# Mutating a nanobody against a marine recombinase domain protein

Target, a recombinase domain-containing protein from a marine metagenome (possibly just one domain of it): MSVSCYVSPHLTFNITTQSNNLTYLCEYSERQEYIYNLIKELHDSGLSYRKITKYLNDREILTHRGKKWGETGNSVHSVLKRKHQRDSRIHKLRNKEYKTRYSNFQIEYLRN

Starting nanobody (VHH): EVQLVESGGGLVQAGGSLRLSCVASGITDTNGLRAWYRQPPGNERDWVATIWEDDTEYADSVKGRFTVSRDNAKNTLYLQMNSLEPEDTATYYCWDPQYKIWGQGTLVTVSS

The site runs from target Y34 to R59 and is helical apart from a loop at G46 and L47. It mixes greasy side chains (L38, L42, L47, Y55) with charged ones (E41, K51, K54, D58, R59). Numbering is sequential along each chain, not by an antibody scheme.

Nothing here is measured: structures and binding effects alike are computational predictions. Each design is built on the current lead and compared with it.

## CDR2 beside the target loop

E to Y at position 57 probably improves predicted binding. Binder E57 forms a salt bridge with target K51, whereas the tyrosine lies against target G46 and L47. Covering that loop with a ring may be worth more than the ion pair, especially as binder D55 also pairs with K51. This design becomes the current lead.

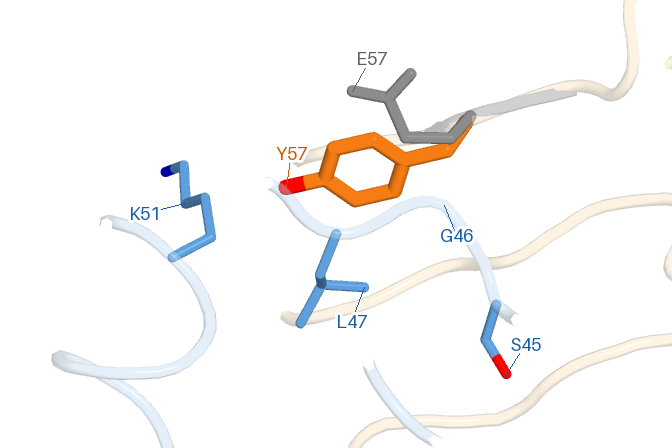
E to Y at position 57 near target S45, G46, L47 and K51, with the old side chain gray, the new one orange and target residues blue. Here and below, any dashes link polar atoms that lie close in one sampled model; the description keeps to bonds found in a majority of the models.

## CDR3 along the target helices

Predicted binding verdict, K to M at position 100: about steady. The lysine rests on target Y34 and pairs with E41. Methionine gives up the salt bridge but lies along target Y34, N37 and L38, which looks like an even trade of charge for nonpolar contact. The lead stays.

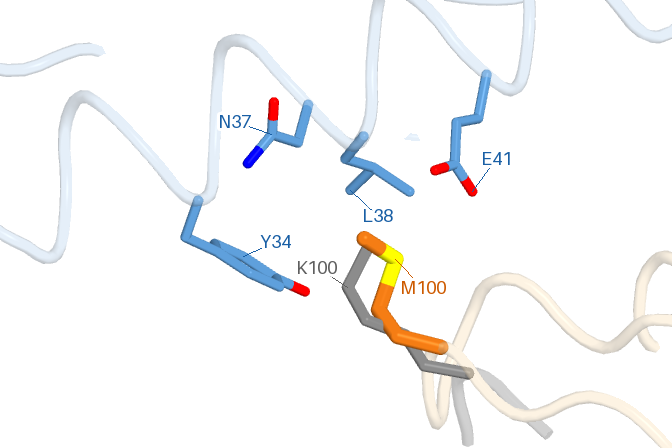
K to M at position 100, with target Y34, N37, L38 and E41.

P to A at position 97 is likely a wash in the model. Proline sits against target L42, while the smaller alanine only grazes L42 and Y55. Binder L33 now reaches L42, perhaps compensating, though binder Q98 loses its hydrogen bond to target R59. The lead keeps proline.

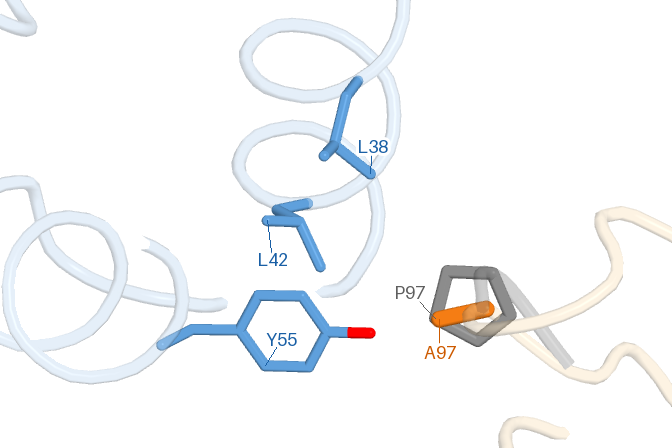
P to A at position 97, with target L38, L42 and Y55.

## CDR1 and its partner loops

Together, G to H at position 32, D to E at 55 and Y to A at 57 are predicted to impair binding severely. In the lead, these residues respectively brush target R59, pair with K51 and cover the loop. The mutant has no reliable docking arrangement, so its contacts can't explain the drop or single out a cause. It is set aside.

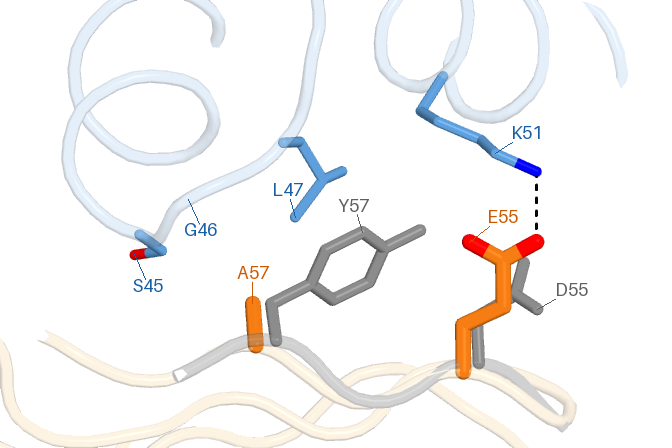
Y to A at position 57 and D to E at 55, with target S45, G46, L47 and K51.

Predicted binding verdict, G to R at position 32, L to F at 33 and Y to N at 57: much worsened. Again the model can't place the binder with confidence. Arginine might be repelled by target R59, phenylalanine might crowd the spot where leucine meets target L47 and Y55, and asparagine offers the loop less nonpolar surface. These are only guesses, and the lead is unchanged.

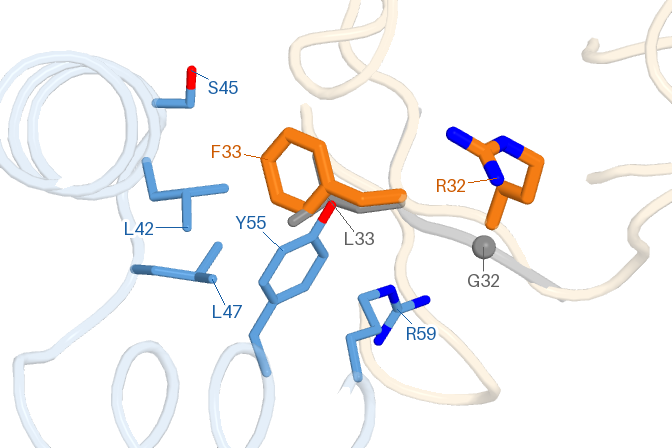
L to F at position 33 and G to R at 32, with target L42, S45, L47, Y55 and R59.

L to V at position 33, with P to A at 97 and K to M at 100, is likely an improvement in predicted binding. Valine keeps leucine's contacts with target L47 and Y55 and adds L42. Alanine touches the target only lightly, while methionine spans target Y34, N37, L38 and E41. Binder W95 gains a hydrogen bond to target E41, and binder Y37 gains one to the backbone of target S45, although binder Y57 leaves G46 and Q98 lets go of R59.

Smaller side chains at 33 and 97 may let the surfaces settle closer. The mutations at 97 and 100 are each roughly neutral alone, but valine is never tested alone, so credit goes to the combination. All three carry forward in the new lead.

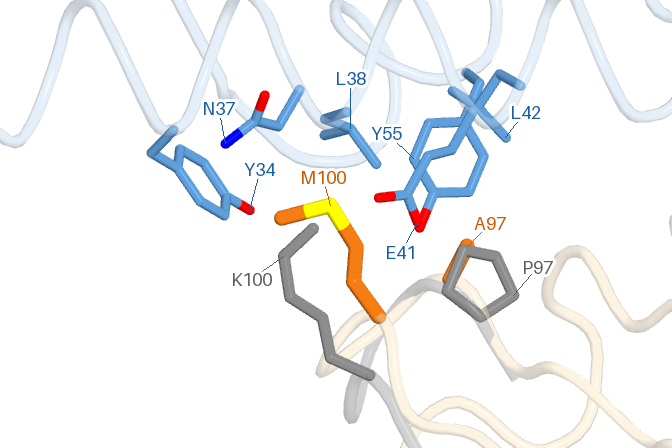
K to M at position 100 and P to A at 97, with target Y34, N37, L38, E41, L42 and Y55.

D to Y at position 29, G to V at 32 and T to V at 50 probably impair binding badly, going by the prediction. No dependable pose emerges. Tyrosine can't reproduce D29's salt bridge with target R59, and valine lacks the hydroxyl that T50 can offer the backbone of target S45. Either loss, or added bulk at 32, could be responsible. None is kept.

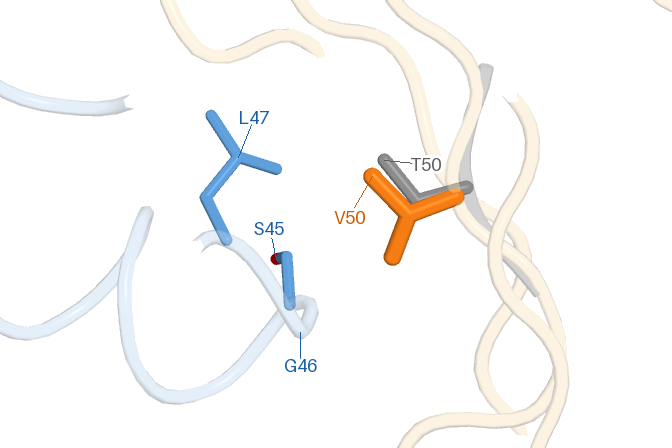
T to V at position 50, laid onto the earlier design's pose, with target S45, G46 and L47.

## Around target E41 and L42

Predicted binding verdict, A to F at position 97: sharply worsened. Alanine just skims target L38, L42 and Y55, which might look like room to fill, yet phenylalanine leaves the binder without a convincing pose. Since proline and alanine are both tolerated, the space is presumably too tight for a ring this large. Alanine stays.

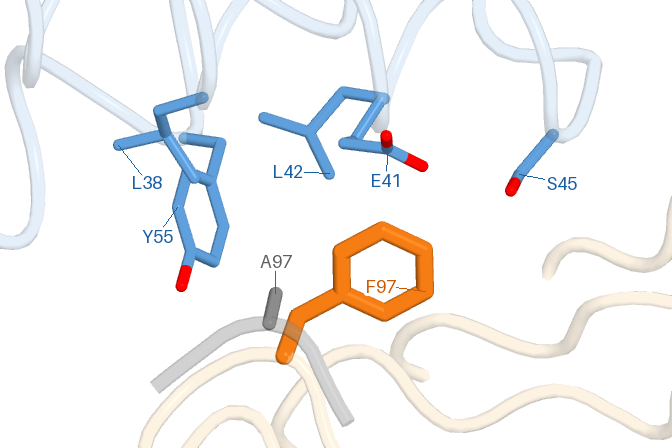
A to F at position 97, with target L38, E41, L42, S45 and Y55.

W to V at position 95 is likely a major setback in the model. Tryptophan lies against target E41 and L42 and hydrogen bonds to E41, while valine hardly reaches E41. A short side chain with no donor apparently does neither job, so the lead keeps W95.

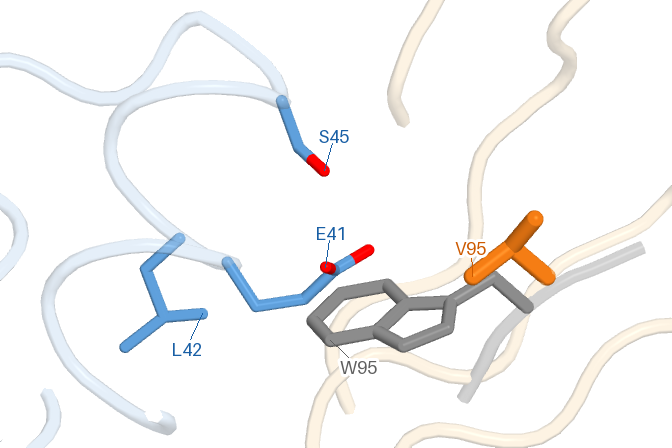
W to V at position 95, with target E41, L42 and S45.

## The target's basic patch and adjoining loop

D to K at position 29 probably impairs computed binding. Lysine still rests against target R59, but the salt bridge is gone, as is the hydrogen bond from binder W95 to target E41. Putting a positive charge beside an arginine is a plausible cause. D29 stays.

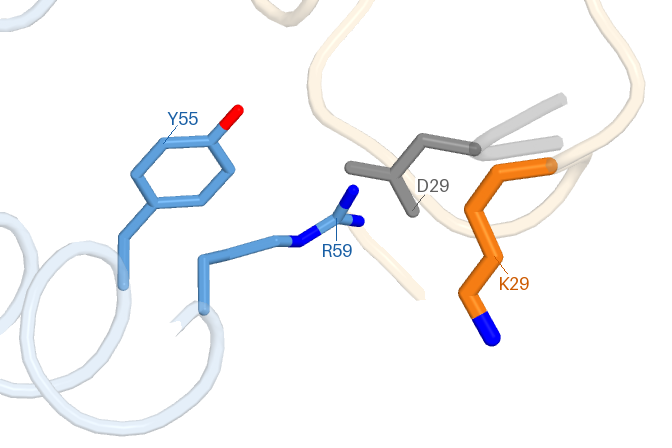
D to K at position 29, with target Y55 and R59.

Predicted binding verdict, Y to F at position 57: essentially steady. Both rings sit on target L47, and phenylalanine also meets K51. The tyrosine hydroxyl seems dispensable, but with no clear gain the lead keeps it.

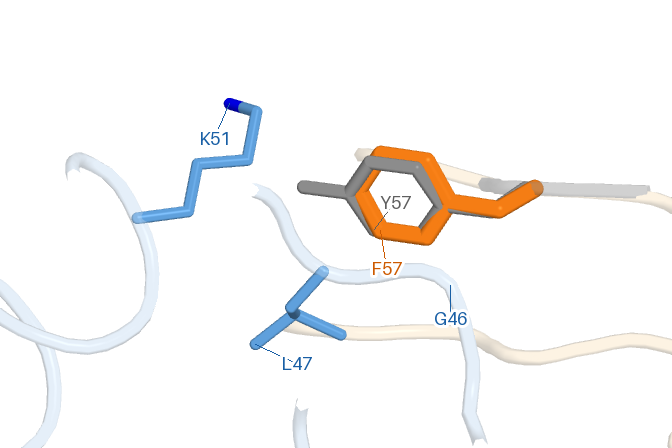
Y to F at position 57, with target G46, L47 and K51.

W to F at position 52, D to T at 55 and Y to F at 57 are likely a wash for predicted binding. The smaller ring at 52 holds on to target K51 and Y55 and exchanges K54 for L47. Threonine loses the salt bridge to K51, while F57 contacts both L47 and K51. Binder W95 also loses its hydrogen bond to target E41. Ring contact with the lysine's carbon chain may offset these losses. The lead doesn't change.

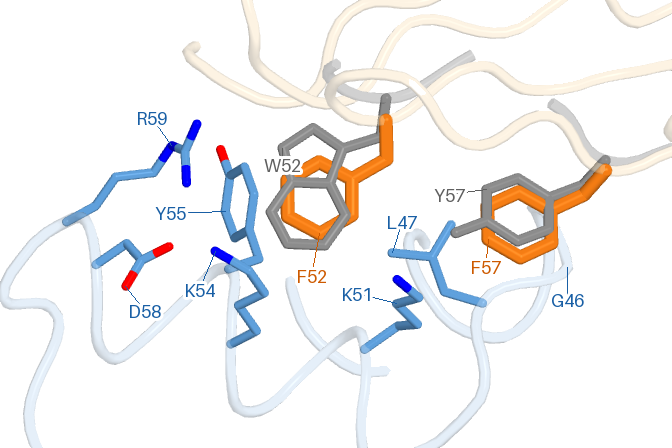
W to F at position 52 and Y to F at 57, with target G46, L47, K51, K54, Y55, D58 and R59.

## Across the three CDRs

G to V at position 32, W to Y at 52 and M to D at 100 are expected to impair binding heavily. Valine, like glycine, scarcely meets target R59, and the ring at 52 loses target K54. Aspartate abandons methionine's contacts and puts a negative charge near target E41. Binder W95 loses both its bond to E41 and its contact with L42, and binder Y37 loses its bond to the S45 backbone. New hydrogen bonds to R59 don't rescue the design. Repulsion at 100 is a reasonable suspect, though it isn't isolated. The lead stands.

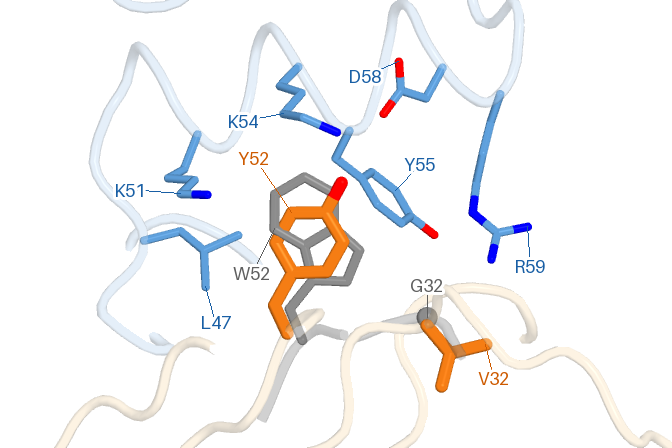
W to Y at position 52 and G to V at 32, with target L47, K51, K54, Y55, D58 and R59.

Predicted binding verdict, Y to E at position 57: roughly steady. This reversion swaps contact with target L47 for the original salt bridge to K51. Tyrosine's earlier advantage thus seems to depend on context, perhaps because it no longer covers G46 in the current lead. Y57 is retained.

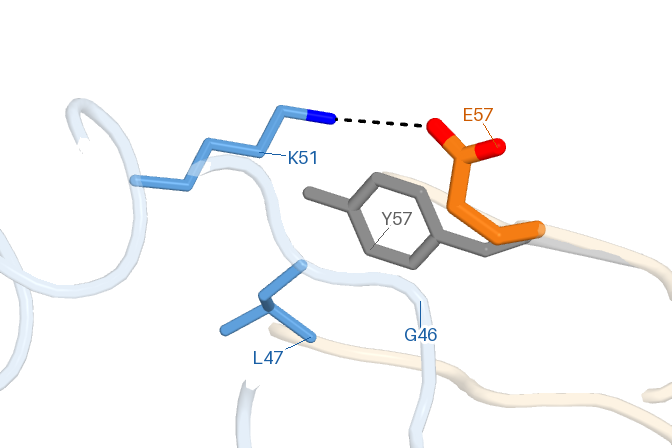
Y to E at position 57, with target G46, L47 and K51.

W to H at position 95 is likely a setback for modelled binding. Histidine preserves the hydrogen bond to target E41 but not the broad contact with E41 and L42. It fares less badly than valine, suggesting that both the donor and the large ring count. The lead keeps tryptophan.

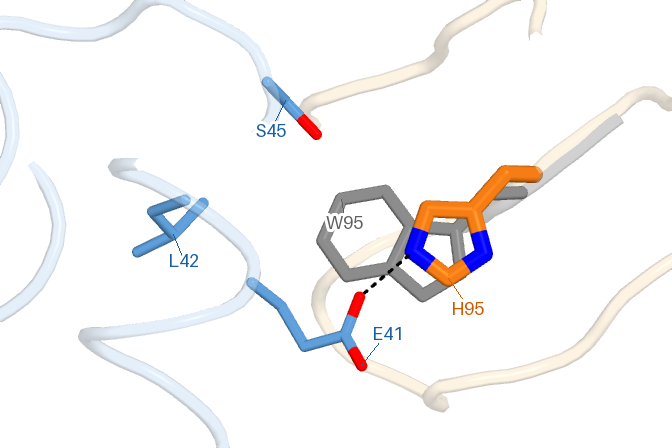
W to H at position 95, with target E41, L42 and S45.

T to I at position 30, Q to E at 98 and M to K at 100 probably impair predicted binding by a wide margin. Neither residue at 30 makes lasting contact. Where glutamine only brushes target Y55, glutamate hydrogen bonds to it and pairs with R59. Lysine regains its salt bridge to target E41 but loses methionine's contacts along the helix. Meanwhile, binder W95 loses its bond to E41 and its contact with L42, and binder Y37 its bond to the S45 backbone. The new ion pairs may come at the expense of the central fit, though no single mutation can be blamed. The lead stays.

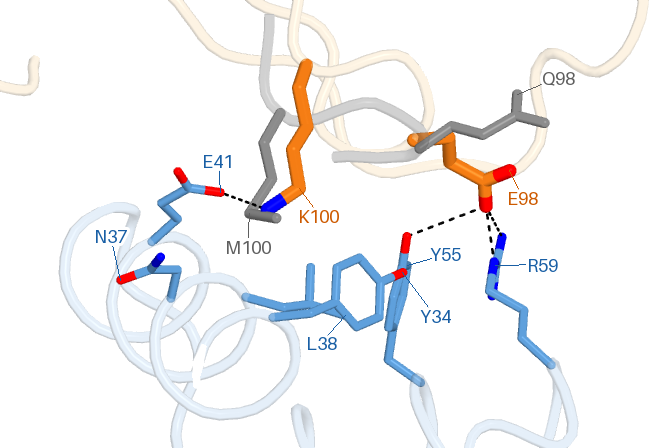
M to K at position 100 and Q to E at 98, with target Y34, N37, L38, E41, Y55 and R59.

## The whole interface

The best design overall carries V33, Y57, A97 and M100. It is predicted to bind far better than the start, with moderate confidence in the modelled interface.

Final sequence: EVQLVESGGGLVQAGGSLRLSCVASGITDTNGVRAWYRQPPGNERDWVATIWEDDTYYADSVKGRFTVSRDNAKNTLYLQMNSLEPEDTATYYCWDAQYMIWGQGTLVTVSS

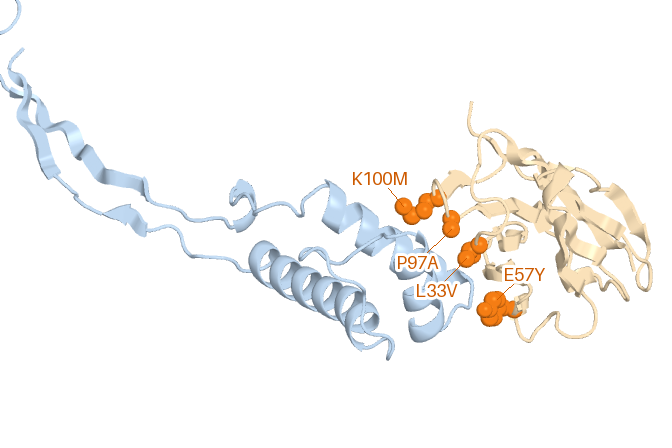
The final complex, with the target pale blue, the binder pale orange and side chains that differ from the start as orange spheres.

The predictions favor a large ring with a hydrogen bond donor at binder 95, against target E41 and L42, and an acid at 29 facing target R59. They also favor the combination of a compact hydrophobe at 33, a small residue at 97 and methionine at 100 along the target's Y34 to E41 stretch.

Binder Y37, W47 and T50 hydrogen bond to target S45, and binder E53 pairs with target K54. These look worth preserving, though none is tested alone. Other CDR2 positions are more forgiving: 57 accepts Y, F or E, and F52 with T55 is tolerated alongside F57.

The predictions argue against bulk at 97, a smaller residue at 95 and a positive charge at 29. More tentatively, avoid an acid at 100 or replacing G32, since those designs all fare much worse but carry other mutations too. Extra salt bridges don't appear to pay when the central contacts around target E41, L42 and S45 are lost.